The target is a DNA replication protein from Bacillota, with this sequence: MAQRRMFSKKITDTDIFLDMPLSSQALYFHLNMHADDDGFVSNAKTVKRMIGSSDDDLKLLLTKNFIFAFESGVVVIKDWKIHNYIRKDTYNTTIYGDEKSN

The starting binder is a helical minibinder of 86 residues: SNDDFYKMFPKLLKKAKKLVKKYAKFLSKDDRKDMEFDANAMQRIVDKLEKEREIQTEETLRNALDFLSEILKDVEKFAKKAKANQ

A model of the two together, with the target as the first chain:
């Protein structure tokens, strides 16, 4: 049903992120939970309302360049790759011999 | 006009792709994936902006330019790291 998402401390432990109000930080996490595999969120306004956050929370994420928003309302998460670097189900069958083959 | 932004977006994308093509092979597997994702993210953003060209505002395109430029800076950091690995 709901996918799990990983988060990197490289992003979430920064002063830029931690200095935001907790409501803005929460919105970021929830946007990530609703993103597709490319980091696009088609329902960002719905996510914002669902958690009771404000337009100011969304604007802060935009201003700080954590996200970009298309005029259509679709949101892109900038650091998507850093958070979702390795997926458990993807790498159960991955070969990594080329990194270990000397 | 908005046309100037749409002339700039392909230039940023071309620069990112050129850096990936030249330098990604000198990175670790993990860093290579990150560098390639950045270039692909730029491609996806530019493609959507072009597909929805009729509705974009100058403000949105200016924000897109800033966002794409920040991603390109990350691609350039990977290229610098790759150059040090040669």
């Amino acid at each position: 049903m709901a996918q799990r998402r990983m988060f990197s401390k490289k992003i979430t432990d920064t002063d830029i992120f931690l200095d935001m109000p907790l409501s803005s930080q929460a919105l970021y996490f929830h946007l990530n939970m609703h993103a597709d595999d490319d980091g696009f969120v088609s329902n960002a306004k719905t996510v914002k309302r669902m958690i009771g956050s404000s337009d100011d929370d969304l604007k802060l994420l935009l201003t700080k360049n954590f996200i970009f928003a298309f005029e259509s309302g679709v949101v892109v998460i900038k650091d998507w790759k850093i958070h979702n670097y390795i997926r458990k189900d993807t790498y159960n069958t991955t070969i990594y011999g080329d990194e270990k083959s000397n | 006009s908005n046309d100037d932004f749409y002339k700039m977006f392909p230039k940023l994308l071309k620069k990112a792709k050129k850096l990936v093509k030249k330098y990604a092979k000198f990175l670790s597997k993990d860093d290579r994936k990150d560098m390639e994702f950045d270039a692909n993210a730029m491609q996806r953003i530019v493609d959507k902006l072009e597909k929805e060209r009729e509705i974009q505002t100058e403000e949105t395109l200016r924000n897109a330019l800033d966002f794409l430029s920040e991603i390109l800076k990350d691609v350039e950091k990977f290229a610098k790291k790759a150059k040090a690995n040669q």

The site on the target combines a hydrophobic strand surface (F40, F68, F70, V74, V76), polar loop residues (D38, E71, S72) and a largely basic stretch (K78, K81, R87, K88) that also holds Y85. The binder meets it with helix 2, helix 3 and the loop between them. All structures and binding effects here are computed, and none is measured.

When F to G at position 67 is introduced into the starting binder, the first incumbent, predicted binding is greatly weakened. In helix 3, F67 lies against target I67, F68 and K78, whereas glycine keeps no stable contact. Binder R44 gains a salt bridge to target D36, but binder I45, I55 and T60 each lose some packing. Glycine probably costs both hydrophobic surface and helix stability.

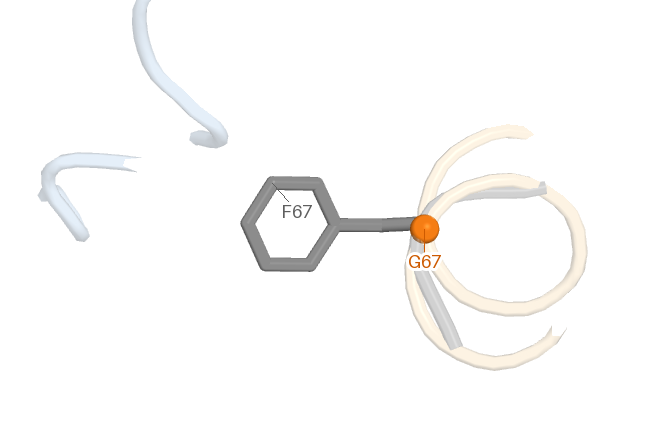
F to G at position 67, with the old binder overlaid on the new pose; in close-ups the old side chain is gray, the new one orange and any target residues blue. Throughout, dashed lines are the polar contacts of just the one model drawn; the text goes by what most predictions agree on, which may be fewer bonds.

Once F to Y at position 37 and T to K at position 57 are introduced, the design is predicted to be a far weaker binder. F37 in helix 2 rests on target W80 and K81, and loop residue T57 hydrogen bonds to target E71. The variant docks differently, with Y37 against target N43 and K45 and K57 just grazing target Y91. Either edit could be behind the move.

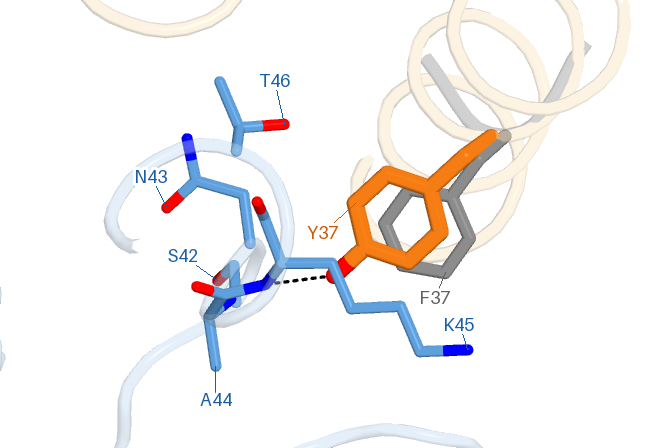
F to Y at position 37 near target N43, A44 and K45, with the old binder overlaid on the new pose.

As for F to L at position 37 with E to N at position 52, the binder ends up binding far worse in the prediction. The incumbent's F37 contacts target W80 and K81, and its E52 hydrogen bonds to target S72. The variant cannot be placed reliably, so there are no new contacts to explain the loss.

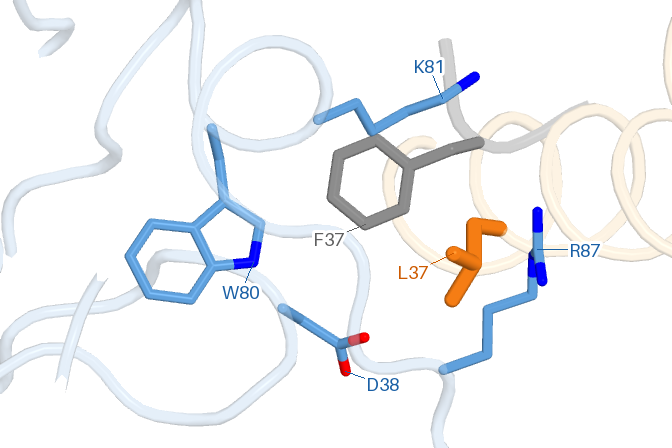
F to L at position 37, with target D38, W80, K81 and R87.

For F to L at position 37 with A to L at position 64, the computed effect on binding is favorable. Binder L37 keeps target K81 and exchanges W80 for Y85. In helix 3, A64 reaches only target F68, while L64 spans F68 and F70, plausibly covering this aromatic patch more fully. Salt bridges also form from binder D31 to target R87 and from binder R44 to target D36. Both edits carry forward into the new incumbent.

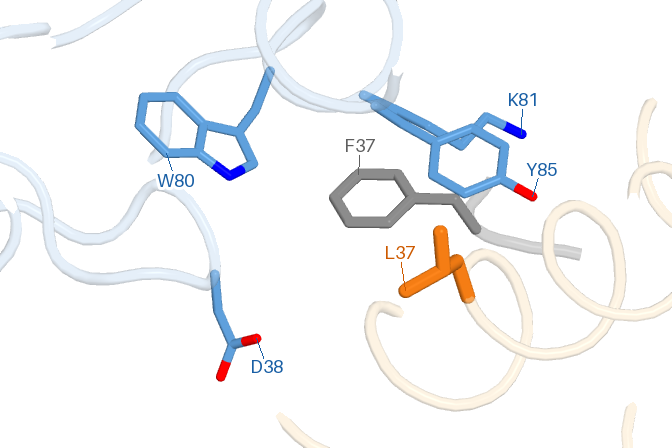
F to L at position 37, with target D38, W80, K81 and Y85.

Predicted binding strength for the variant with L to I at position 37 and D to G at position 38 seems far lower than for the incumbent. Binder I37 leaves target K81 and Y85 and only brushes N84, while G38 gives up the salt bridge to target K81. Both new residues favor helices less than those they replace, which may add to the loss.

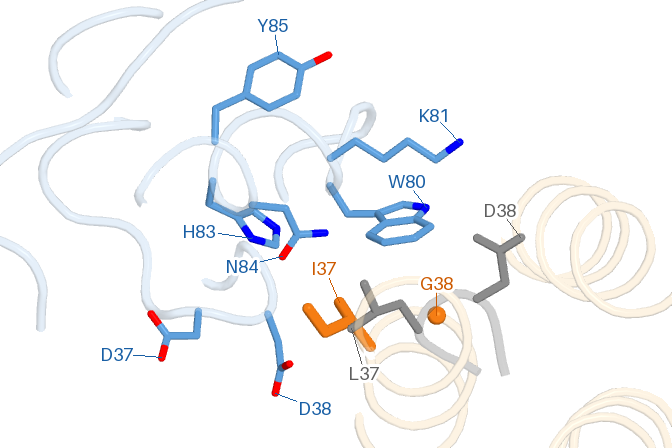
L to I at position 37 and D to G at position 38, with target W80, K81, N84 and Y85.

Flag on L to A at position 64 with D to W at position 74: a large predicted affinity loss. Binder A64 no longer reaches target F70. Further along helix 3, W74 lies against target K81 but cannot replace the salt bridge that D74 makes there. Binder D31 and D34 also lose their bridges to target R87.

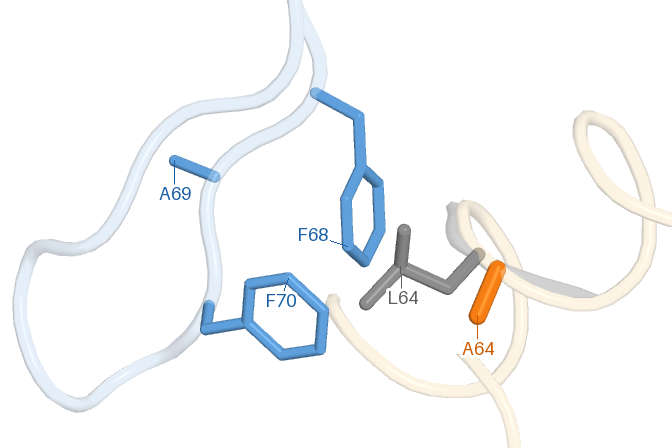
L to A at position 64, with target F68, A69 and F70.

When L to A at position 64 is introduced alone, modelled binding is weakened. Alanine keeps target F68 and loses F70, supporting the idea that leucine's reach matters. The drop is smaller than in the previous design, which suggests that W74 carries a cost of its own.

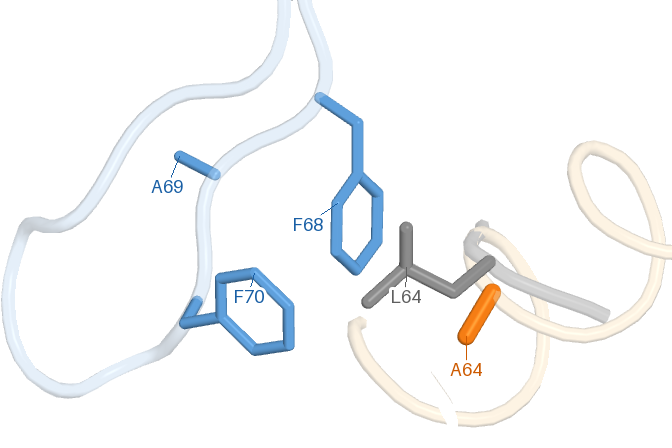
L to A at position 64 as a single edit, beside target F68, A69 and F70.

Once R to F at position 44 is introduced, the design is expected to be a much weaker binder. In helix 2, R44 forms salt bridges with target D36 and D38 and leans on target F40. The variant has no dependable pose. A rigid ring may fit poorly where a flexible chain lies.

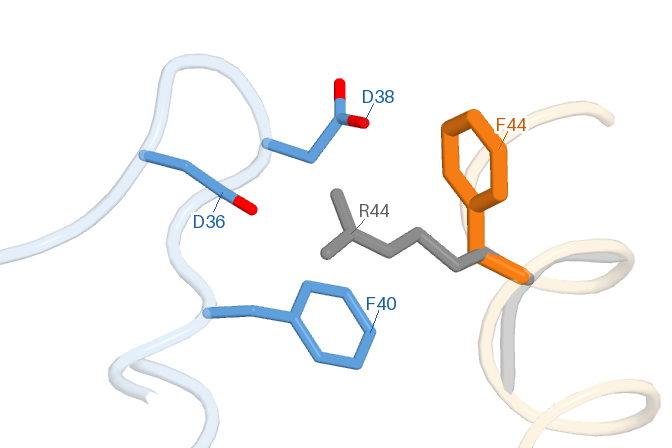
R to F at position 44 near target D36, D38 and F40, with the variant overlaid on the earlier pose.

As for D to R at position 31, the binder ends up with worse predicted binding. D31 in helix 2 pairs with target R87, but R31 finds no lasting partner. Binder D30 and D34 also lose contacts with R87, and binder L37 loses target Y85. Repulsion between the arginines is a likely cause.

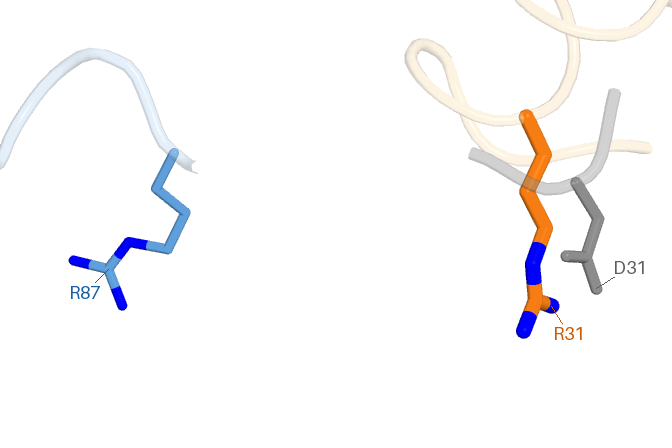
D to R at position 31, with target R87.

For K to V at position 33 with T to R at position 60, the computed effect is strongly unfavorable. Binder K33 in helix 2 lies on target Y85, and T60 in helix 3 hydrogen bonds to target E71. Arginine may be too long for that spot despite its complementary charge, but the variant's placement is too uncertain to blame either edit.

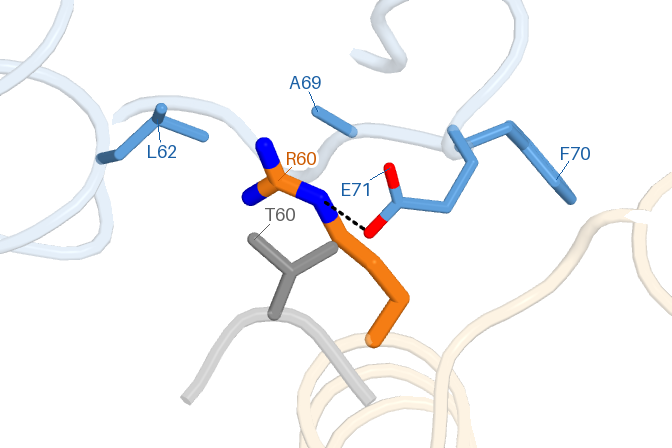
T to R at position 60, with target L62, A69, F70 and E71.

Modelled binding strength with D to S at position 38 and L to A at position 49 seems far below the incumbent's. Binder S38 loses the salt bridge to target K81 and only skims I82, while A49 scarcely reaches target F70, on which L49 sits. The pose shifts, perhaps because helix 2 loses support in two places at once.

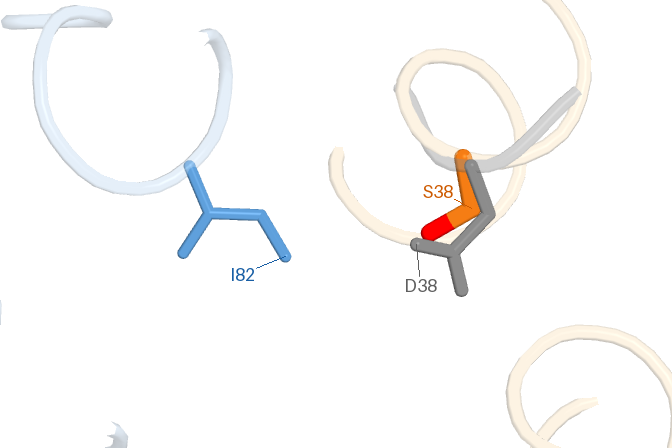
D to S at position 38 near target I82, with the old binder overlaid on the new pose.

Flag on D to N at position 31 with D to A at position 74: a large computed affinity loss. The aspartates pair with target R87 and K81 respectively, and neither neutral replacement holds a steady contact. The pose shifts, and a new bridge from binder D34 to target K88 apparently does not compensate.

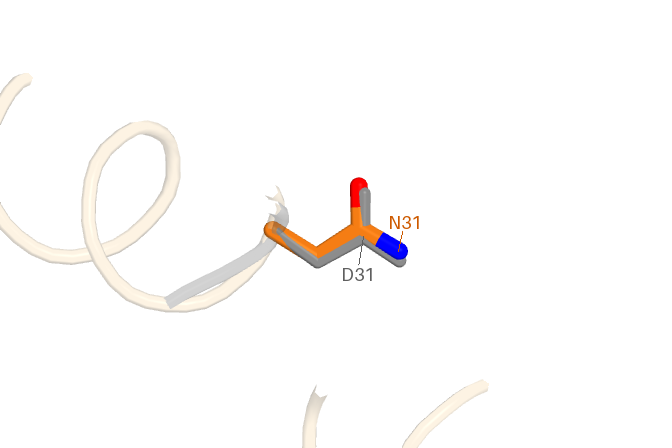
D to N at position 31, with the old binder overlaid on the new pose.

When D to V at position 38 and T to I at position 60 are introduced, predicted binding is sharply weakened. Binder V38 still touches target K81, and I60 lies against target F70 and E71, but the salt bridge and hydrogen bond from these positions are gone and the pose shifts. Nonpolar contact appears a poor substitute beside these charged groups.

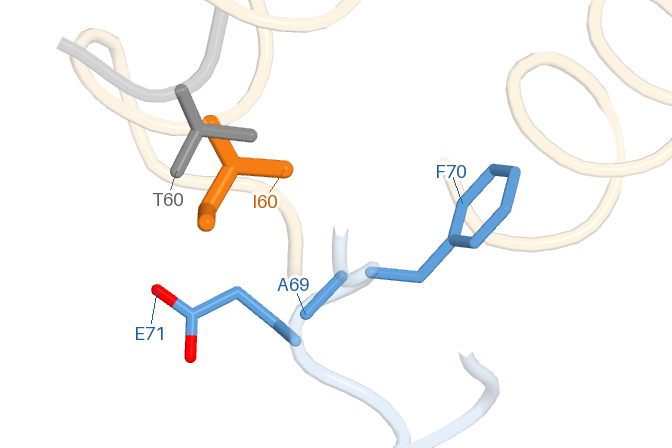
T to I at position 60, with target A69, F70 and E71.

Once R to M at position 44 is introduced, the design is predicted to become a tighter binder. M44 gives up the salt bridges to target D36 and D38 but stays against target D38 and F40. Binder K48 now reaches F40 too, and binder D30 meets target K88. Exposed salt bridges often contribute little, and flexible, nonpolar methionine may suit the edge of F40 better than either arginine or a stiff phenylalanine. This design becomes the incumbent.

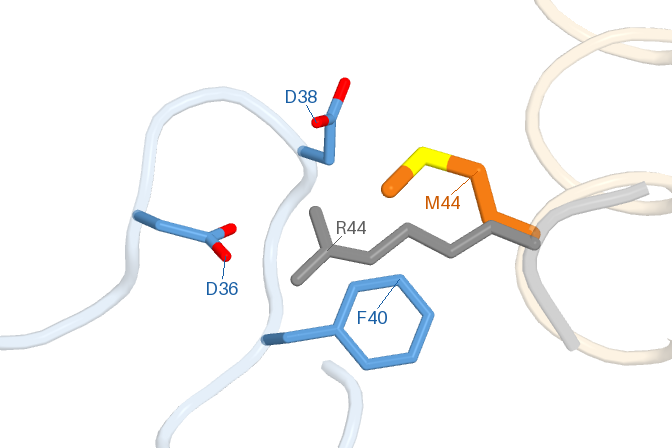
R to M at position 44, with target D36, D38 and F40.

As for I to V at position 45, the binder ends up binding far worse in the model. I45 in helix 2 presses on target F70, and the variant has no trustworthy pose. Valine is only one carbon smaller, so a close fit may matter here, though the contacts do not explain the size of the loss.

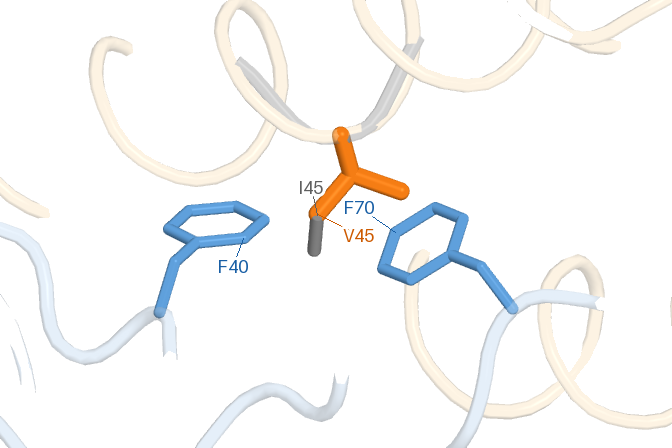
I to V at position 45 near target F40 and F70, with the variant overlaid on the earlier pose.

For E to D at position 52 with L to M at position 64, the predicted effect on binding is unfavorable. The shorter D52 loses the hydrogen bond to target S72, while M64 keeps leucine's contacts with target F68 and F70. That points toward position 52, but a cost from methionine cannot be excluded.

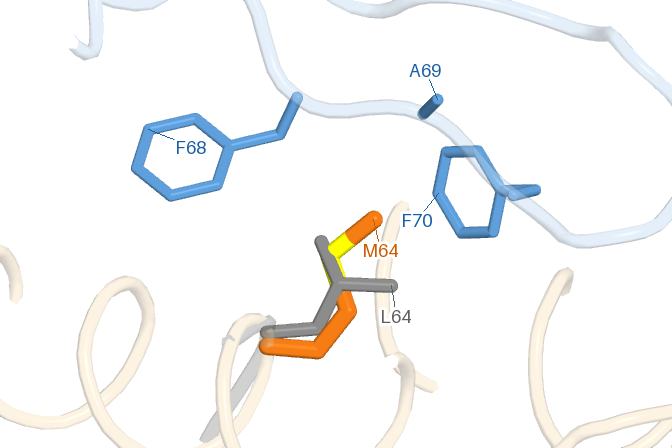
L to M at position 64, with target F68, A69 and F70.

Computed binding strength with L to A at position 64 and D to N at position 74 seems much lower than for the incumbent. A64 again misses target F70, and N74 trades the salt bridge to target K81 for a glancing contact with target K78. Binder D30 loses its backbone hydrogen bonds to target Y85 and R87. Since A64 alone costs less, albeit in an earlier incumbent, the charge at position 74 probably matters.

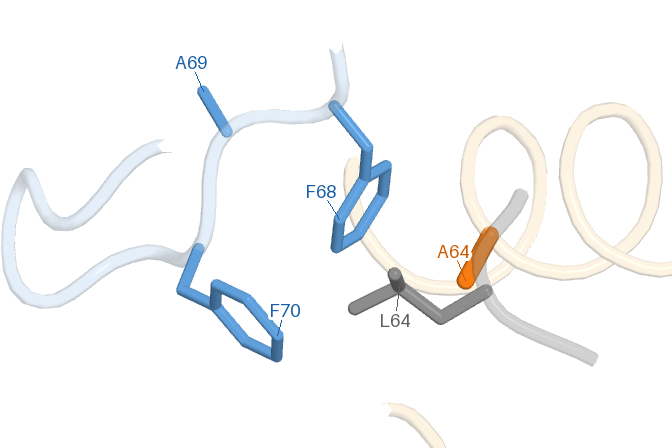
L to A at position 64, shown against target F68, A69 and F70.

Flag on D to N at position 31 with E to I at position 52: a large expected affinity loss. The edits remove the charge that pairs with target R87 and the group that hydrogen bonds to target S72. No reliable pose emerges, and their separate effects remain unknown.

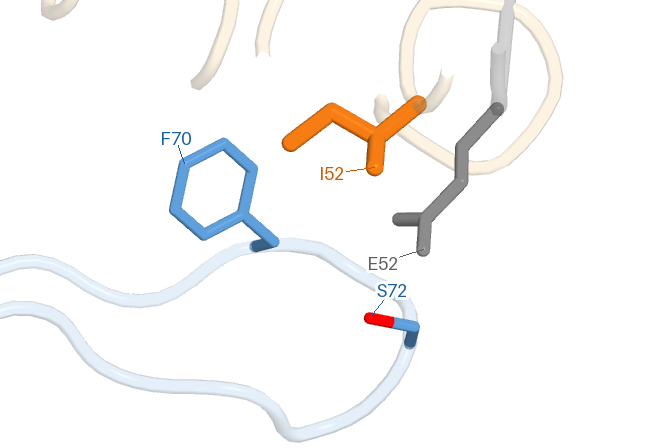
E to I at position 52 near target F70 and S72, with the variant overlaid on the earlier pose.

The best design overall carries F to L at position 37, R to M at position 44 and A to L at position 64. Its interface is modelled with confidence, and it is predicted to bind far better than the start. Its sequence is: SNDDFYKMFPKLLKKAKKLVKKYAKFLSKDDRKDMELDANAMQMIVDKLEKEREIQTEETLRNLLDFLSEILKDVEKFAKKAKANQ

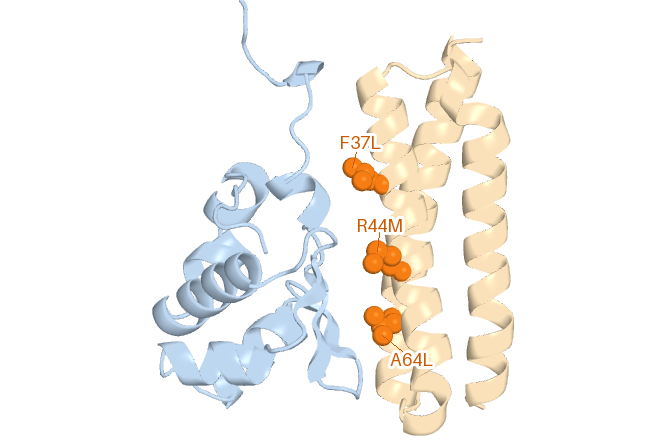
The final complex, with the target pale blue, the binder pale orange and side chains that differ from the start as orange spheres.

The predictions favor a binder that covers target F40, F68 and F70 with well-fitted hydrophobic side chains: M44, I45, L49, L64 and F67. Single edits support methionine over arginine or phenylalanine at 44, isoleucine over valine at 45, leucine over alanine at 64 and phenylalanine over glycine at 67. Binder L37 sits on target K81 and Y85, though its own benefit is not established.

Around that core, they favor acidic binder residues at 31, 34, 38 and 74 facing target K81 and R87, and hydrogen bonding from binder E52, T57 and T60 to target S72 and E71. Apart from position 31, this evidence comes from paired edits and modelled contacts, so it is less certain. The changes to avoid are shrinking the hydrophobic side chains, placing glycine in the interface helices, neutralizing or reversing the acidic charges, and replacing the small threonines beside target E71 with bulkier residues.